An aspartate, its charged side chain set beside a patch of leucines and aromatic rings, marked the binding site on the target, a four helix bundle protein from Bacteroidota. The binder was a nanobody (VHH). All structures, and all verdicts on whether binding rose, fell or held, were computed rather than measured.

Target sequence: MDHKELDVWKQAMKLTSMAYNLADQLPREENFILKSQFLRSAISIPSNISEGAGRDSDKELLRFLAISLGSLAELETQYLIAVEQNYFKNSITFEEQIMNTRKLIFGFRNYIKRKNITSD

Starting nanobody: EVQLVESGGGLVQPGGSLRLSCAASGFTSDDFLGIGWVRRAPGKGEELVARIVALVDETYYADSVKGRFTISADISKNTAYLQMNSLRVEDTAVYYCARGFIRPRSIDGLDIWGQGTLVTVSS

Modelled complex:
């Protein structure tokens, strides 16, 4: 399926853009530590959705959605680390985008699971 | 078992208004997929009219209805609404509520459909 048309992919891309904007607030000392991990986690979310959508099987799609959920948990943790270090102020909009992206990944996963049950 | 039940169709004059409702049952709280309407006019194929992903307030409208139709949802009632204003004769169709909108502009992959409600716009 074309990943660029998926609602979940669009929200993951929005989350990644917001992560890049936050990352500009990190000090240079973090460029190869927290900043690199934060952006890698952010990019991984839509990237794994795209990878799963390009696969031939729903089993593979579900596996890549699980990887995206793991990366989203890493991103949230790294965001909270940055807040604790006083690199970021709390961002309600970023926290909401994390939550909404997580819920949409769950919704897409549940949709795929339901199709497999009814198809077989 | 998810069921969709449409209501609110009928006969209306051009320029008039109708509100369609789509009540869903059997939803779990973890189902955040889109819900919306597809219409089928005589001699025409299916046209995606509008859909909403209520969680993120993301809507889609066909170009033919933009500015005239408004889709909304009440998650607490598991109900979606299509407010149809400034109705035209070409809006005459059977309107089907459907679920499984994972894409804004595609009816591909819709998994649950209602029975349809007829809207007739005639002077």
């Amino acid at each position: 399926m074309d990943h660029k048309e998926l609602d979940v992919w669009k929200q993951a891309m929005k989350l990644t853009s917001m992560a890049y904007n936050l990352a500009d607030q990190l000090p240079r000392e973090e460029n190869f530590i927290l900043k690199s991990q934060f952006l890698r986690s952010a990019i991984s979310i839509p990237s794994n959705i795209s990878e799963g959508a390009g696969r031939d099987s729903d089993k593979e799609l579900l596996r890549f959605l699980a990887i995206s959920l793991g990366s989203l948990a890493e991103l949230e943790t790294q965001y909270l680390i940055a807040v604790e270090q006083n690199y970021f102020k709390n961002s309600i909009t970023f926290e909401e985008q994390i939550m909404n992206t997580r819920k949409l990944i769950f919704g897409f996963r549940n949709y795929i699971k339901r199709k497999n049950i009814t198809s077989d | 078992e998810v069921q969709l039940v449409e209501s609110g169709g009928g006969l209306v004059q051009p320029g008039g208004s109708l509100r369609l409702s789509c009540a869903a049952s059997g939803f779990t709280s973890d189902d955040f997929l889109g819900i919306g309407w597809v219409r089928r006019a005589p001699g025409k194929g299916e046209e995606l009219v509008a859909r909403i992903v209520a969680l993120v307030d993301e809507t889609y409208y066909a170009d033919s209805v933009k500015g005239r139709f408004t889709i909304s949802a009440d998650i607490s009632k598991n109900t979606a609404y299509l407010q149809m204003n400034s109705l035209r004769v070409e809006d005459t169709a059977v309107y089907y509520c459907a679920r499984g909108f994972i894409r804004p502009r595609s009816i591909d992959g819709l998994d649950i459909w209602g029975q349809g409600t007829l809207v007739t716009v005639s002077s």

Residues are numbered sequentially along each chain, not by an antibody scheme. In the starting model, the binder's CDR3 loop reached that aspartate, Asp7, and the patch formed by target Leu6, Phe108 and Tyr111. CDR2 lay against target Gln11, Asn100, Lys103 and Leu104, while CDR1 met the helix running from target Lys103 to Arg114.

Round 1 made three mutations in the binder: Phe32 to Trp in CDR1, and Ile102 to Thr and Arg105 to Asn in CDR3. Phe32 had rested on target Lys103, and Arg105 had grazed target Glu5. Ile102 had covered target Leu6, Phe108 and Tyr111 and made a backbone-to-backbone hydrogen bond with Asp7. Per the model, these mutations probably lowered affinity, and they were dropped. The variant could not be placed reliably on the target. A smaller, polar threonine may have left the hydrophobic patch uncovered in this setting, but its effect was not isolated.

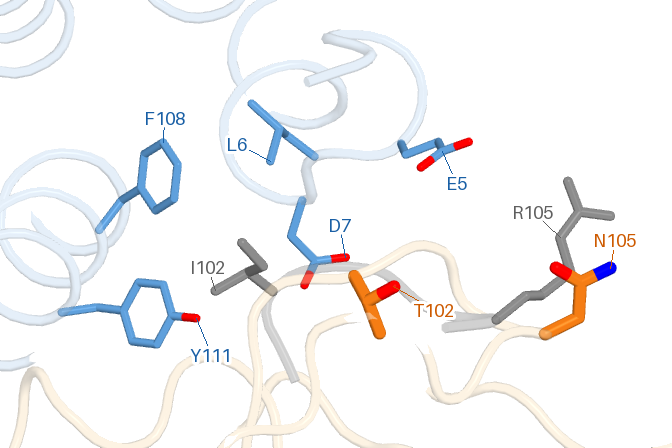
Binder Ile102 to Thr and Arg105 to Asn, with old side chains in gray, new ones in orange, and target Glu5, Leu6, Asp7, Phe108 and Tyr111 in blue. Throughout, dashed lines are the polar contacts of just the one model drawn; a bond that most other predictions lack is treated as absent in the text.

Round 2 changed binder Leu33 to Phe, Ile102 to Pro and Arg103 to Leu. Leu33, in CDR1, had touched target Tyr111, Ile102 had covered the patch, and Arg103 had lain against target Glu5. Once these were introduced, the nanobody became a weaker binder in the prediction, so the starting design stayed. No dependable complex emerged. Proline lacks an amide hydrogen and restricts the backbone, which could have disturbed the pairing with target Asp7.

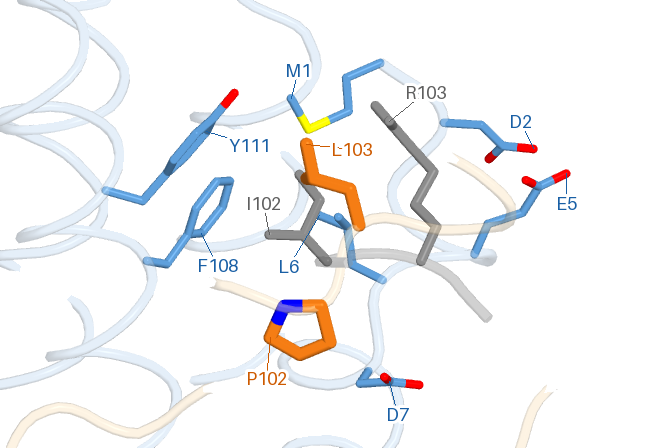
Binder Ile102 to Pro and Arg103 to Leu beside target Glu5, Leu6, Asp7, Phe108 and Tyr111.

Round 3 combined binder Leu33 to Phe, Arg103 to Leu and Pro104 to Phe. The first two had contacted target Tyr111 and Glu5, respectively, while Pro104 in CDR3 had only brushed target Glu5, Asp7 and Lys10. The combination was likely a setback for predicted binding and was discarded. Its binding geometry was uncertain, so contacts offered no explanation, although keeping Ile102 was evidently not enough.

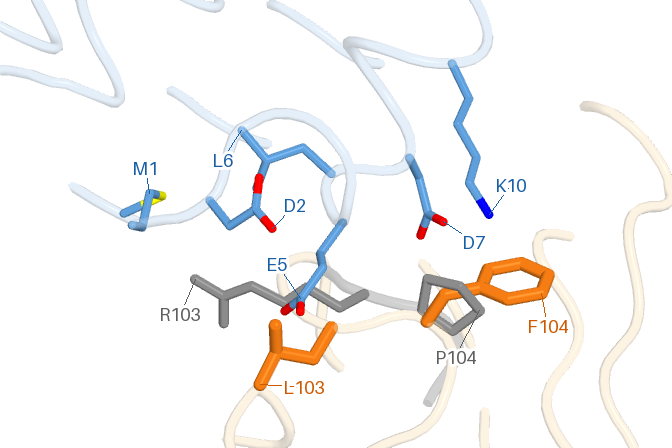
Binder Arg103 to Leu and Pro104 to Phe near target Glu5, Asp7 and Lys10.

Round 4 altered all three binder loops, with Asp31 to Ser, Leu55 to Thr and Ile102 to Phe. Asp31 had formed a salt bridge with target Arg114, Leu55 in CDR2 had nestled against target Asn100, Lys103 and Leu104, and Ile102 had occupied the patch. By computation, the set probably impaired binding, and it was not kept. The model found no convincing placement. A lost charge pair, less hydrophobic surface in CDR2 or an ill-fitting ring could each have contributed.

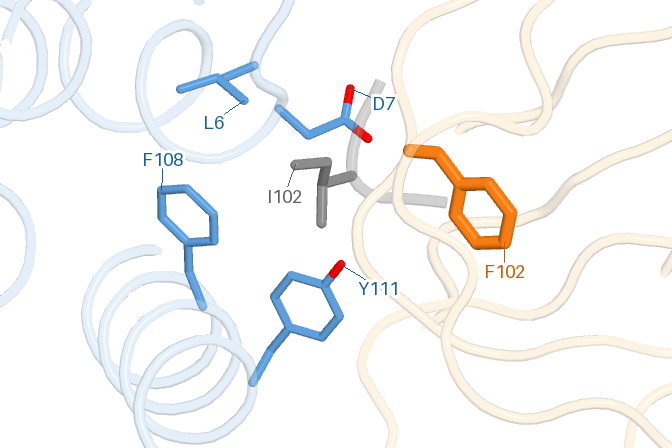
Binder Ile102 to Phe with target Leu6, Asp7, Phe108 and Tyr111.

In round 5, the binder received Arg51 to Ser, Leu55 to His and Ile102 to Lys. Arg51, in CDR2, had made a salt bridge with target Asp7, while Leu55 and Ile102 had packed around target Leu104 and Phe108, respectively. The predicted outcome for binding was a decline, and the starting design remained. No trustworthy structure resulted. Plausibly, it was costly to remove the aspartate's partner while bringing polar groups to two largely nonpolar surfaces.

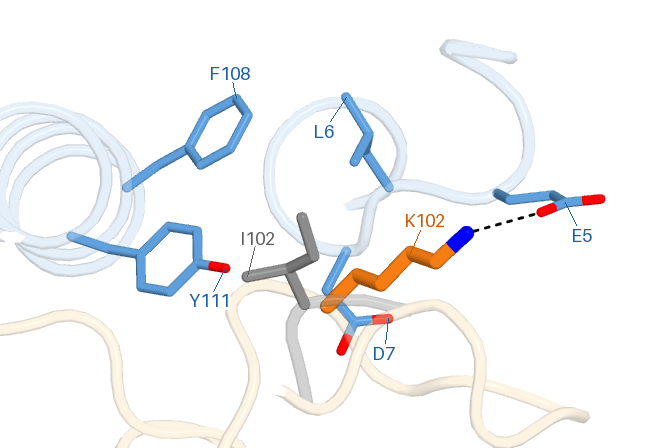
Binder Ile102 to Lys with target Glu5, Leu6, Asp7, Phe108 and Tyr111.

Round 6 tried binder Leu33 to Ser, Arg103 to Val and Gly109 to Ile. Leu33 had leaned on target Tyr111, the backbone of Gly109 in CDR3 had hydrogen-bonded to that same tyrosine, and Arg103 had touched target Glu5. According to the model, the mutations probably reduced affinity, and they were set aside. The variant's position was unresolved, though shrinking one neighbor of the tyrosine while enlarging another may have spoiled the fit.

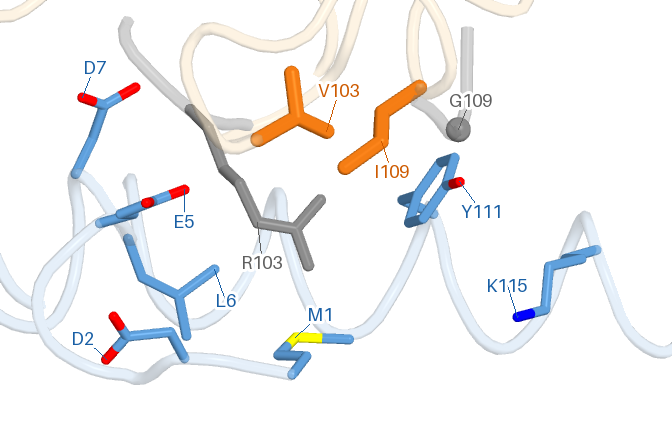
Binder Arg103 to Val and Gly109 to Ile near target Glu5, Tyr111 and Lys115.

Round 7 introduced binder Phe32 to Trp, Val53 to Leu and Arg105 to Asn. Phe32 had contacted target Lys103, Val53 in CDR2 had scarcely reached target Asp7 and Leu104, and Arg105 had skimmed target Glu5. With these in place, the nanobody was predicted to become a much tighter binder, and it became the best design so far.

Leu53 now packed against target Asp7 and Leu104, whereas Trp32 and Asn105 made no lasting contact. Binder Glu58 gained a hydrogen bond to target Gln11, although it also approached the like-charged Asp7. The longer leucine may have filled a gap that valine left. Round 1 had shared the other two mutations, so the difference between those variants lay in having Leu53, keeping Ile102, or both.

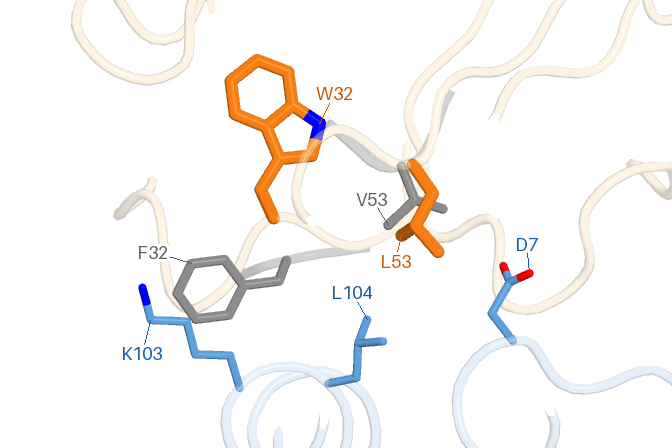
Binder Val53 to Leu and Phe32 to Trp with target Asp7, Lys103 and Leu104.

Round 8 added Ser29 to Ile, Ile102 to Thr and Arg103 to Gly to that binder. Ser29, in CDR1, had no regular partner. Ile102 had still held the patch and the backbone of target Asp7, and Arg103 had both packed against target Glu5 and formed a salt bridge with it. The set was likely an improvement in modelled binding, and all three mutations were carried forward.

The nanobody shifted on the target. Thr102 lay against target Glu5, Gly103 made a backbone-to-backbone hydrogen bond with that glutamate, and Ile29 remained without steady contact. Trp32 gained target Leu104, Gly107 and Phe108, while Leu33 left target Gly107 and Tyr111, and Leu53 left target Leu104. In this arrangement, binder Phe101 covered the patch and paired with the backbone of Asp7. Glycine's flexibility may have let the loop settle differently, which would explain why threonine was tolerated here, but no mutation could be credited alone.

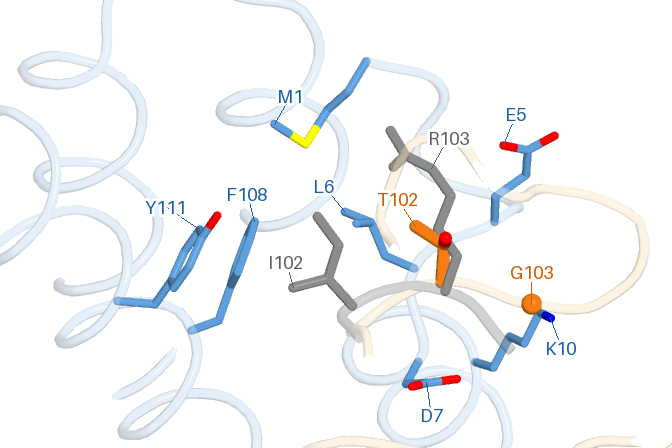
Binder Ile102 to Thr and Arg103 to Gly beside target Glu5, Leu6, Asp7, Phe108 and Tyr111.

Round 9 changed binder Asp31 to Asn, Gly100 to Ser and Gly103 to Asp. Asp31 had lightly touched target Lys103, Gly100 in CDR3 had grazed target Asp7, and Gly103 had bonded to the backbone of target Glu5. In the model, these probably impaired binding severely and were rejected. Asn31 had no stable contact, and Ser100 still only grazed Asp7. Asp103 kept the backbone bond, packed against target Glu5 and Lys10, and formed a salt bridge with the lysine. These contacts did not explain the decline, though the loop may have been strained by losing two glycines.

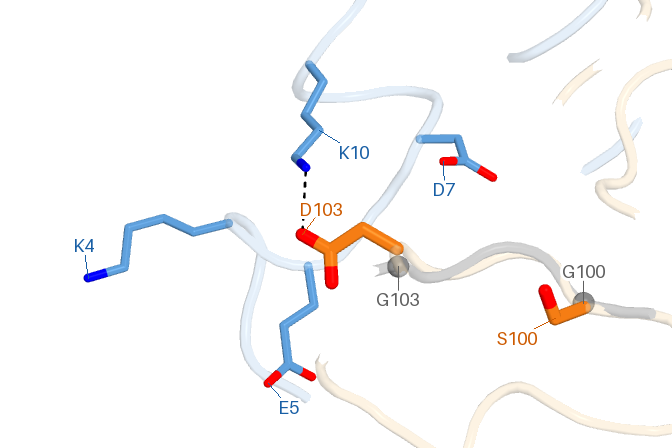
Binder Gly103 to Asp and Gly100 to Ser near target Lys4, Glu5, Asp7 and Lys10.

In round 10, the binder received Leu55 to Tyr, Val56 to Ile and Asp111 to Ile. Leu55 had sat against target Asn100, Lys103 and Leu104, and Val56 against target Gln11 and Asn100. Asp111, in CDR3, had just reached target Tyr111. The computed outcome was a steep decline in binding, leaving the best design so far unchanged. The complex could not be modelled with confidence, but two larger side chains may have crowded an already snug CDR2 contact.

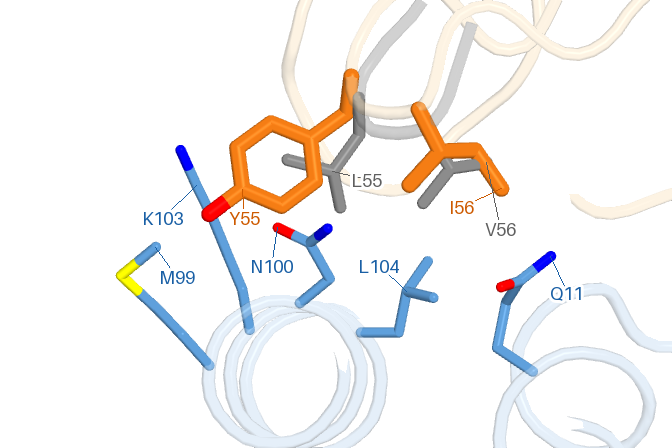
Binder Leu55 to Tyr and Val56 to Ile, laid onto the earlier design's pose, with target Gln11, Asn100, Lys103 and Leu104.

Round 11 tried binder Trp32 to Ser, Gly100 to Tyr and Gly103 to Asn. Trp32 had spanned target Leu104, Gly107, Phe108 and Tyr111, Gly100 had brushed target Asp7, and Gly103 had paired with target Glu5. Per the model, the mutations probably lowered affinity greatly, and they were dropped. No clear docking position emerged. A glycine in a helix, such as target Gly107, leaves room for a broad ring, and serine was presumably too small to cover that surface.

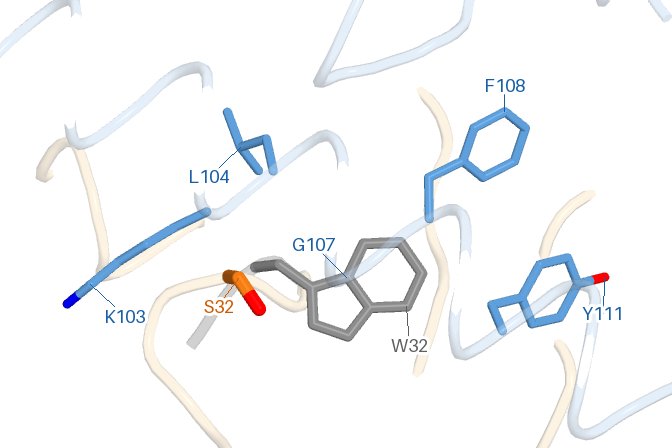
Binder Trp32 to Ser with target Leu104, Gly107, Phe108 and Tyr111.

Round 12 combined binder Trp32 to Phe, Thr102 to Val and Gly103 to Phe. Trp32 had covered the surface around target Gly107, and the other two had engaged target Glu5. Once mutated, the nanobody was expected to be a far weaker binder and was not retained. Its orientation was uncertain. The smaller ring may have covered less of the helix, and two hydrophobic side chains may have been poor neighbors for the glutamate.

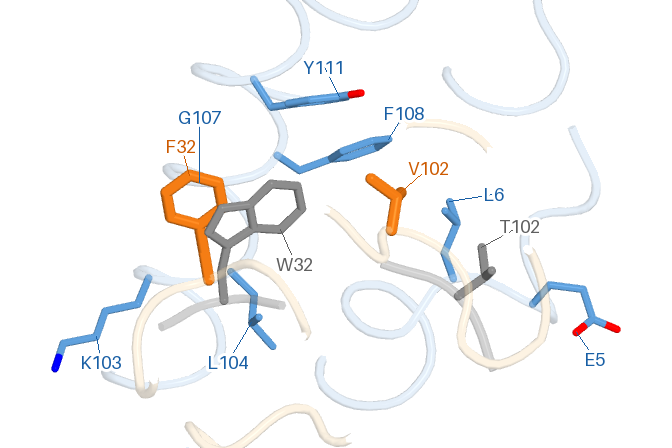
Binder Trp32 to Phe and Thr102 to Val with target Glu5, Leu104, Gly107, Phe108 and Tyr111.

Round 13 introduced binder Leu55 to Phe, Thr102 to Glu and Gly103 to Glu. Leu55 had contacted target Asn100, Lys103 and Leu104, while Thr102 and Gly103 had lain along target Glu5. The set was likely a major setback for predicted binding and was discarded. Without a reliable structure, crowding by the ring and repulsion between the new glutamates and target Glu5 remained only possibilities.

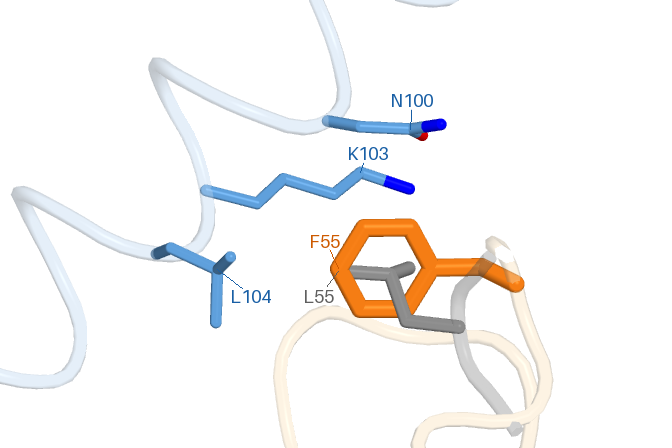
Binder Leu55 to Phe beside target Asn100, Lys103 and Leu104.

Round 14 changed binder Arg51 to Lys, Gly103 to Lys and Pro104 to Gln. Arg51 had paired with the charge of target Asp7, Gly103 had bonded to target Glu5, and Pro104 had skimmed target Lys10. By computation, these probably impaired binding sharply, and none was kept. The model settled on no firm arrangement. Lysine retains arginine's charge but not its reach or forked hydrogen bonding, and replacing both glycine and proline could have reshaped CDR3.

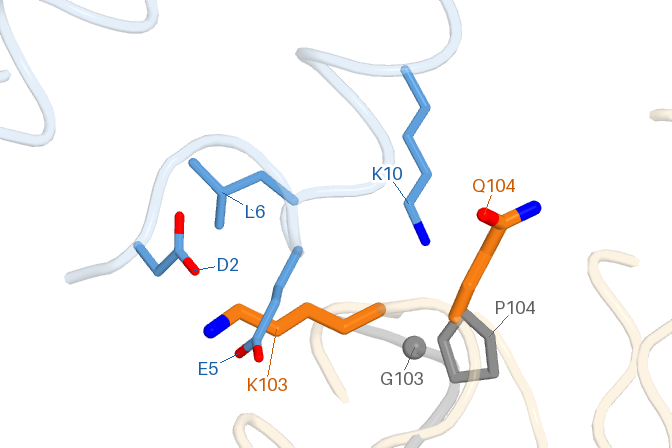
Binder Gly103 to Lys and Pro104 to Gln, laid onto the earlier design's pose, near target Asp2, Glu5, Leu6 and Lys10.

In round 15, the binder received Trp32 to Tyr, Glu58 to Leu and Phe101 to Leu. Trp32 had covered target Leu104, Gly107, Phe108 and Tyr111. Glu58, in CDR2, had made a hydrogen bond to target Gln11 and a salt bridge with Lys14, and Phe101 had held the patch and the backbone of target Asp7. The predicted outcome was a large decline in binding, and the variant was set aside.

Tyr32 packed against target Asp7, Val8, Leu104, Gly107 and Phe108, hydrogen-bonding to the backbone of the first two. Leu58 merely rested on target Gln11, and Leu101 hardly reached target Glu5, Asp7 and Tyr111. Binder Asp31, Leu33 and Leu53 regained earlier partners, but Leu55, Val56 and Ser106 lost target Asn100, Gln11 and Glu5, respectively. The gains apparently could not replace the phenylalanine anchor and the glutamate's polar bonds.

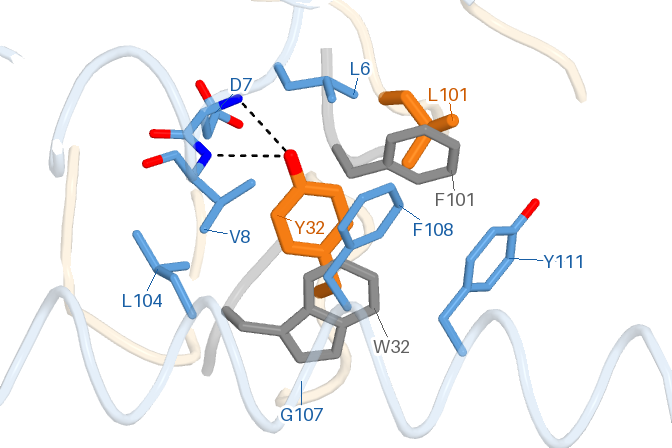
Binder Trp32 to Tyr and Phe101 to Leu with target Leu6, Asp7, Val8, Leu104, Gly107, Phe108 and Tyr111.

The best design overall came from round 8 and carried Ser29 to Ile, Phe32 to Trp, Val53 to Leu, Ile102 to Thr, Arg103 to Gly and Arg105 to Asn. It was predicted to bind far better than the starting nanobody, and its interface was modelled with moderate confidence.

Final nanobody: EVQLVESGGGLVQPGGSLRLSCAASGFTIDDWLGIGWVRRAPGKGEELVARILALVDETYYADSVKGRFTISADISKNTAYLQMNSLRVEDTAVYYCARGFTGPNSIDGLDIWGQGTLVTVSS

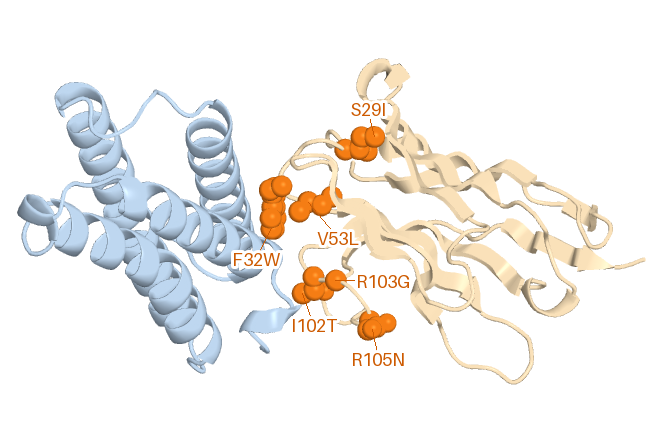
The whole final complex, with the target in pale blue, the binder in pale orange and the side chains that differ from the start as orange spheres.

Against this target, the predictions favored two aromatic anchors on the binder: Trp32 over target Leu104, Gly107, Phe108 and Tyr111, and Phe101 on target Leu6, Phe108 and Tyr111, with its backbone bonded to Asp7. In CDR2, they favored aliphatic side chains of moderate size, with Leu53 against target Asp7 and Leu55 and Val56 around target Asn100. Complementary charges flanked these, binder Arg51 meeting target Asp7 and binder Glu58 meeting target Lys14 and Gln11. Beside target Glu5, they favored the binder's small Thr102, Gly103 and Ser106.

The predictions disfavored variants that shrank the anchors, put rings at binder position 55, altered the charged partners or gave Gly103 a side chain, even one that added a salt bridge. Because the mutations came in groups, each preference was an inference from combinations.